Biochemist: How does a small binder grip a surface where greasy and aromatic side chains lie among charges of both signs? That is the problem on this DUF3795 domain-containing protein from a Candidatus Bathyarchaeota archaeon.

The target: MLSFHTHFLQNIIAKQSRLFFVNKNLLSRCGIYCGACYVYRAERDCGEFIREIAKWQKVELDQVKCNGCFAPEEEKWPNCRKCWPWKCLEEKGLDFCYKCDSFWDYSCERYRSMEEFCLERGESIRQNMVRMMADAEKYLAEQEKHWRCPSCNEPYSWYEKTCHHCGKSLNRKDLVS

The starting 68-residue minibinder: NRALRRILQRLDEAKQAGPSALSSPEVKEASARPLARVKASMSPERRAEFDRNFARYVAGEIGSEALL

Predicted starting complex, target first:
């Protein structure tokens, strides 16, 4: 009872607030920005978008949940639990790819392959990694603004061609600089 | 020196976060071992010159090309 009431009030306050909230669980091990993940966004935006994601992923609505890369394991989307970067870093006793020597001399073939994939889609996880290392709070603030629809100013997700809030066509290629 | 060029590329990219980015403890800690490995192959004279110029690079007085 109190848990539902408290959650309801927190949602109302956050919805009415114009203040920017920084979720440090959205720092990532590899540089992918989880705040724009279709699972993360679907859980928060609900409506038709979460139904579309649940259908696409072939799961129930209440399974479409993720609180970010550094959230507790049970709060992460199953495909991101023990992902390749997490598994590799745990074996090395590291928490971020930028703490690995192979990041610095760019000798990690698997990381280069991920970067190439993301670059084709308009994002550099390598640049994200160095920027979060340099100033994590500024990085998160910039990413949150970067992934907002230019028409309605609502957050959208990776791979969307049109904003799920307002239908504005999103030009993904203009997001890489 | 290929490794040094790539390390400096990462540091140049980190500088885009702001003028004090290379002074942050996190950047210093993460780059320390890669830099030490490259410096280990330098003569004492080359290393001393590198260290002086690196301090100026971090301060924004010279570009990374001066370190090569």

Structural biologist: Every structure and binding outcome here is computed, not measured.

Biochemist: Is the first edit, S24M, something I'd regret ordering?

Structural biologist: Probably; predicted binding gets far worse. The binder's loop serine only grazes target A134, and with methionine no reliable pose emerges. The loop may lack room for it.

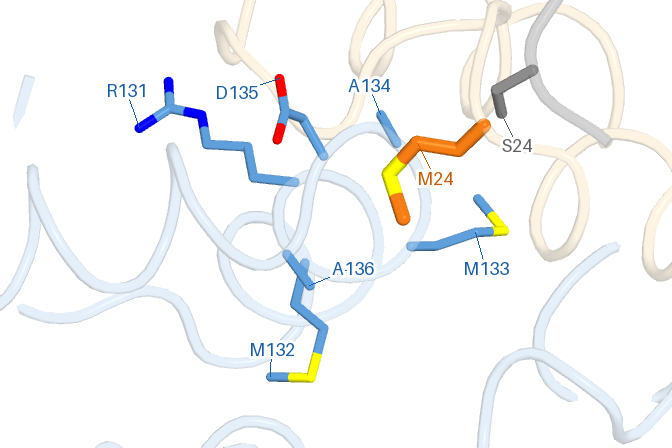
S24M laid onto the earlier pose near target M133, A134 and D135, with the old side chain gray, the new one orange and target residues blue. Dashes in these pictures mark polar contacts in a single prediction; the text goes by what most predictions agree on, which may be fewer bonds.

Biochemist: Do A30I and R37L together help or hurt?

Structural biologist: They hurt badly in the prediction. On the binder's second helix, A30 nestles against target Y98 and W104, while R37 pairs with target D101. Branched bulk or lost charge could be responsible, but the variant has no dependable pose to inspect.

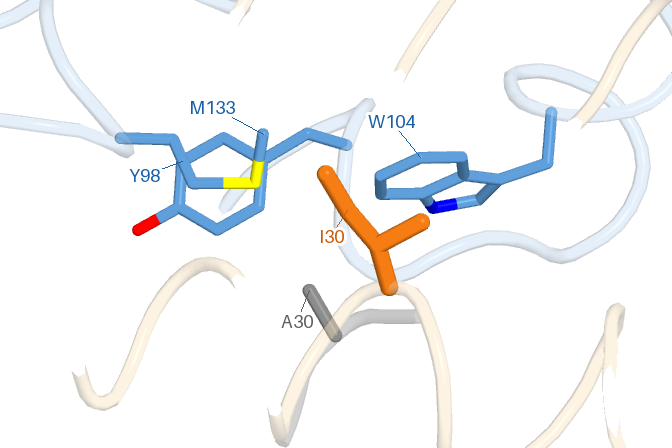
A30I laid onto the earlier pose beside target Y98, W104 and M133.

Biochemist: What happens if we go with R6Y and E13F?

Structural biologist: Predicted binding improves greatly, making this the current lead. Both sit on the first helix. Y6 still lies against target D105 and Y106, without arginine's hydrogen bond to the D105 backbone. F13 trades a salt bridge with target R126 for packing along R126, Q127 and V130. Broad rings may suit these surfaces, though neither edit is isolated.

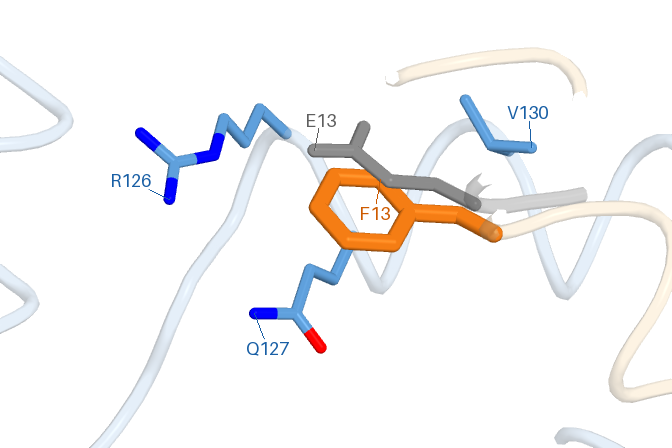
E13F beside target R126, Q127 and V130.

Biochemist: Would I regret A3R?

Structural biologist: Probably; modelled binding gets worse. Near the first helix's start, alanine just brushes target W104 and D105. Arginine adds a salt bridge to D105, so the contacts don't explain the loss.

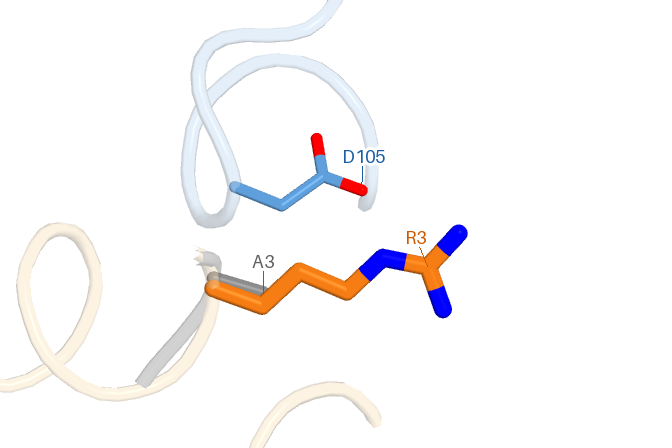
A3R beside target D105.

Biochemist: Does P34A help or hurt?

Structural biologist: It hurts predicted binding greatly. Alanine still touches target W104, but binder A30 loses its contact with target Y98 and its backbone hydrogen bond to W104, and binder S31 leaves W104. Proline may shape the second helix to seat those neighbours.

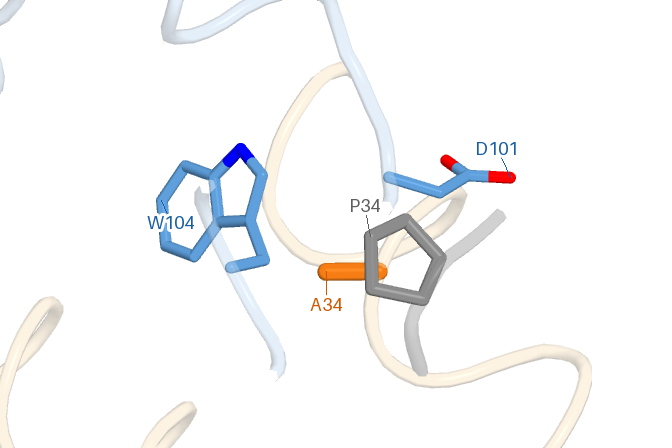
P34A beside target D101 and W104.

Biochemist: What happens with E26W?

Structural biologist: Computed binding gets much weaker. This second-helix glutamate hydrogen-bonds to target Y98, pairs with K99 and rests against M133. Tryptophan only skims Y98 and K99, suggesting that bulk cannot replace those polar links.

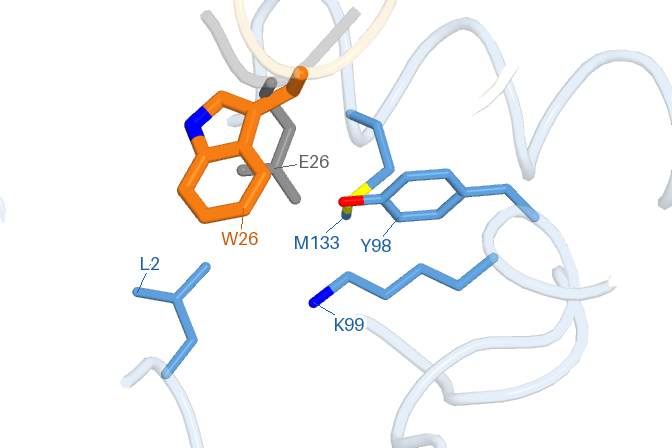
E26W near target Y98, K99 and M133.

Biochemist: Is F13H an order I'd regret?

Structural biologist: Not really; predicted binding is about unchanged, and the current lead stays. Histidine keeps target Q127, loses V130 and hydrogen-bonds to R126, perhaps offsetting the lost packing.

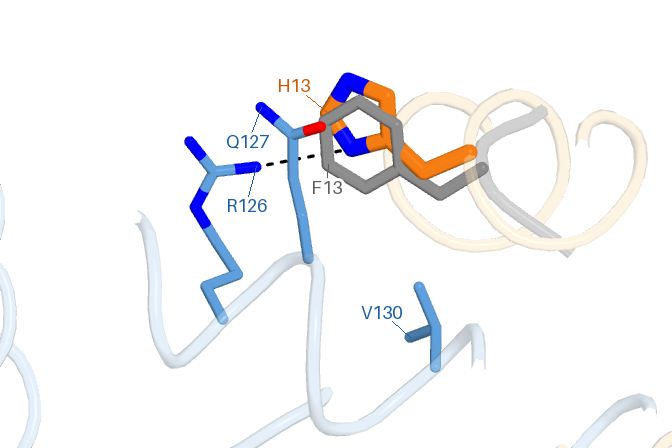
F13H beside target R126, Q127 and V130.

Biochemist: Does G18N help or hurt?

Structural biologist: It helps in the prediction and joins the current lead. The loop glycine hardly reaches target K138, whereas asparagine settles against target A134 and hydrogen-bonds to its backbone. That anchor plausibly outweighs losses nearby, including binder Q16's hydrogen bond to target R131.

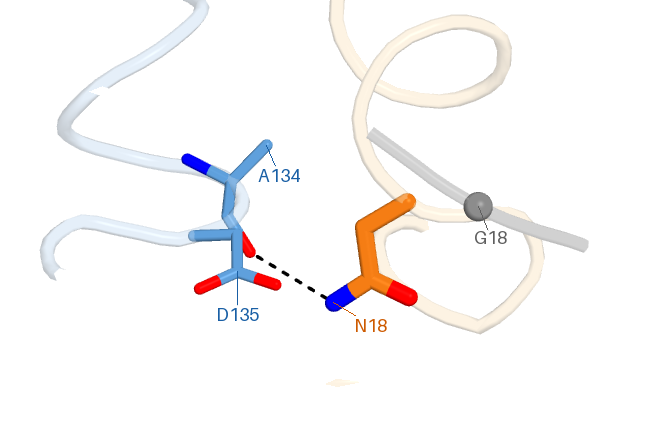
G18N beside target A134 and D135.

Biochemist: What if we go with E26I and R37Y?

Structural biologist: Predicted binding gets far weaker, with no trustworthy pose. The pair removes binder E26's links to target Y98 and K99, and binder R37's salt bridge to target D101. Either loss could matter.

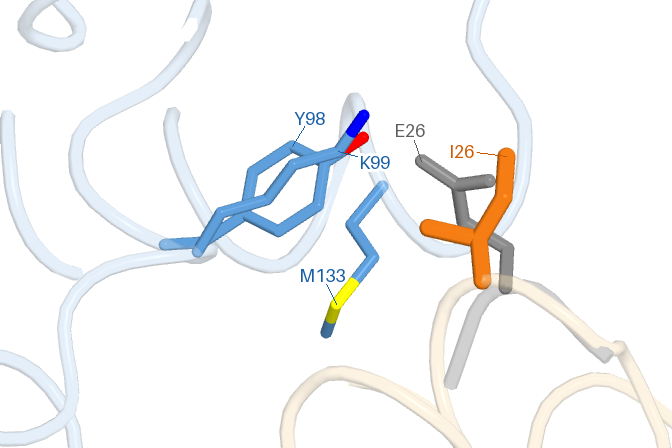
E26I laid onto the earlier pose near target Y98, K99 and M133.

Biochemist: Would I regret I7T with F13D?

Structural biologist: Not really; computed binding holds about level, so neither is kept. On the first helix, T7 retains isoleucine's backbone hydrogen bond with target W104 but loses its packing. D13 keeps target V130, leaves Q127 and forms a salt bridge with R126. The effects may cancel.

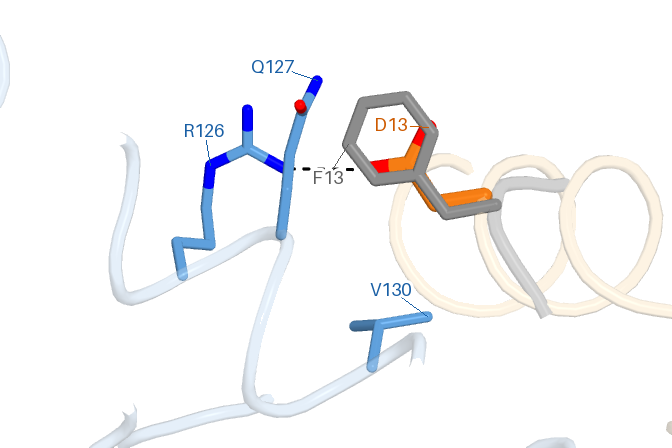
F13D beside target R126, Q127 and V130.

Biochemist: Does A3F help or hurt?

Structural biologist: It hurts predicted binding. Phenylalanine leans on target D105, which alanine scarcely touches, but binder I7 loses its backbone hydrogen bond with target W104. With arginine also worse, this position seems to prefer something small.

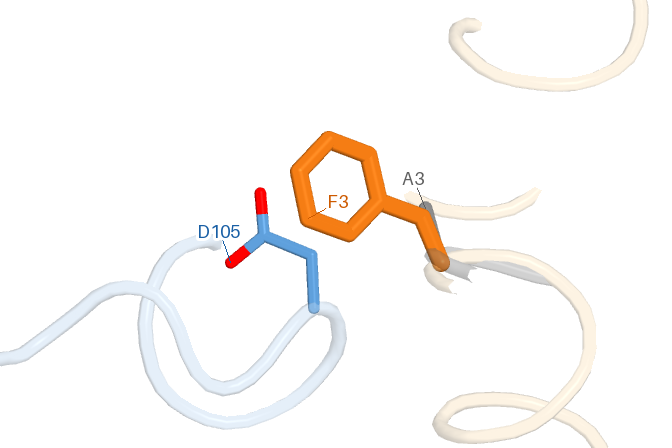
A3F beside target D105.

Biochemist: What happens with F13E and A30Y?

Structural biologist: Modelled binding improves, and both enter the current lead. E13 gives up packing on target Q127 and V130 and regains the R126 salt bridge. Y30 keeps alanine's contacts with target Y98 and W104 and also reaches K99, although binder E26's salt bridge to K99 disappears. A ring plausibly suits those aromatic neighbours, but the credit belongs to the pair.

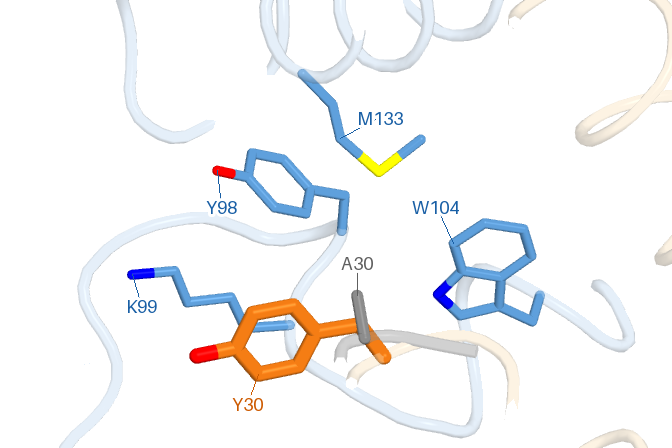
A30Y among target Y98, K99, W104 and M133.

Biochemist: Would I regret A3R with S31M?

Structural biologist: Probably; predicted binding gets far worse. R3 now only grazes target D105, much as alanine does, and M31, on the second helix, touches target W104 as serine does. However, binder I7 and R10 lose hydrogen bonds to the backbone of target W104 and F103, respectively. Crowding may shift the first helix, though either edit could contribute.

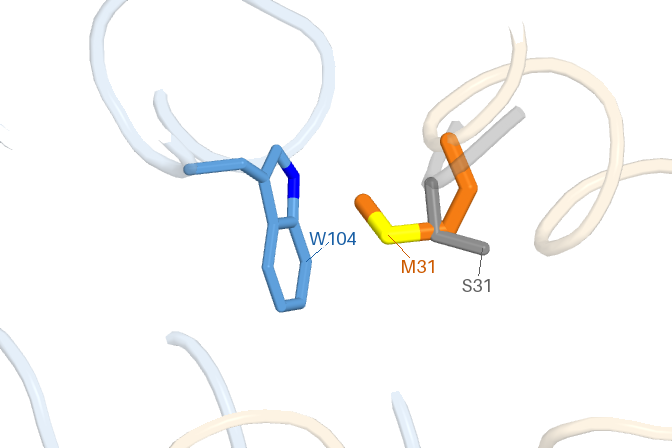
S31M beside target W104.

Biochemist: Does Y30E help or hurt?

Structural biologist: It hurts, by the prediction. Glutamate still meets target Y98, K99 and W104, but the backbone hydrogen bond to W104 goes, as does binder R10's to target F103. The ring seems to seat the binder better than a flexible acid.

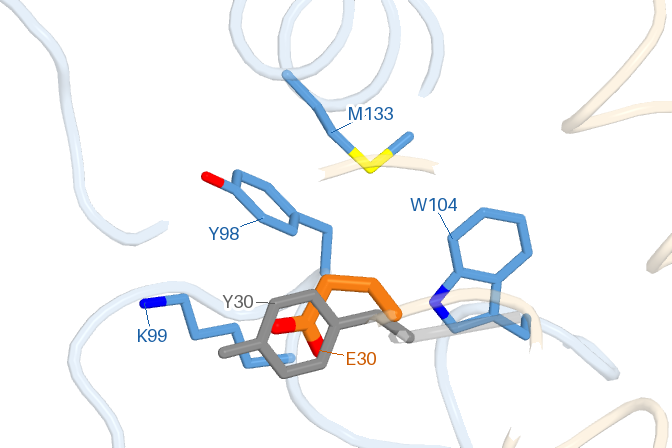
Y30E among target Y98, K99, W104 and M133.

Biochemist: What happens with L11Q?

Structural biologist: Predicted binding gets much weaker. This first-helix leucine presses against target W104, while glutamine hardly touches it. The indole likely needs a nonpolar partner here.

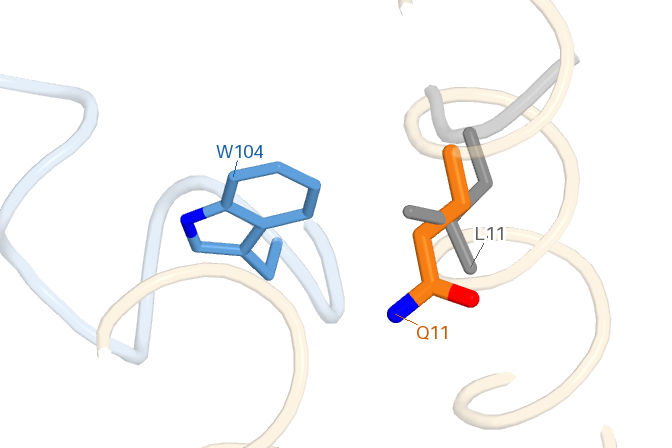
L11Q beside target W104.

Biochemist: Would I regret L11F with S31K?

Structural biologist: Probably; computed binding gets far worse. F11 keeps leucine's contact with target W104, but K31 loses serine's and finds no stable partner. The hydrogen bonds from binder I7 and R10 to the target's backbone also vanish. Extra bulk may disturb the fit, though the edits can't be separated.

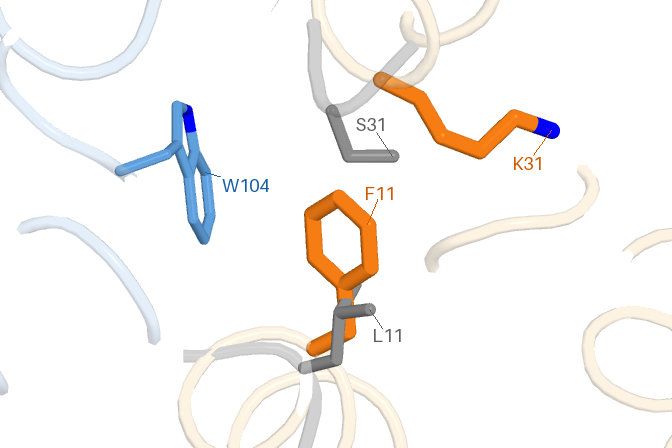
L11F and S31K around target W104.

Biochemist: Which design comes out best overall?

Structural biologist: The one carrying R6Y, G18N and A30Y, with position 13 back to glutamate. It has a confidently modelled interface and is predicted to bind far better than the start.

Its sequence: NRALRYILQRLDEAKQANPSALSSPEVKEYSARPLARVKASMSPERRAEFDRNFARYVAGEIGSEALL

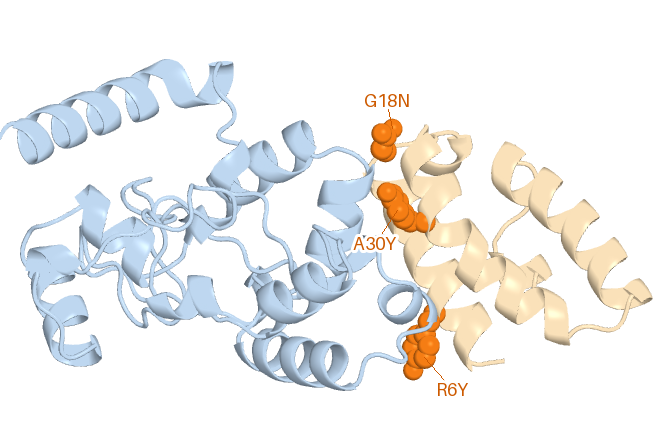
The final complex, with the target pale blue, the binder pale orange and side chains that differ from the start as orange spheres.

Biochemist: So what does this target want from a binder?

Structural biologist: The predictions favor a close fit around target W104, supplied by binder I7, R10, L11, Y30, S31 and P34, with hydrogen bonds to the target's backbone from I7 and R10. They favor leucine at binder position 11, proline at 34, tyrosines at 6 and 30, and asparagine at 18 to catch target A134's backbone. Around that core, the best design has binder E26 hydrogen-bonded to target Y98, and binder R33 and R37 paired with target D101. Binder position 13, facing target R126, appears to accept a ring or an acid.

The predictions disfavor large side chains at binder positions 3 and 24, a polar replacement at 11, an acid at 30 and hydrophobic replacements at 26. Lengthening 31 or replacing R37 also looks risky, though both are seen only in paired edits.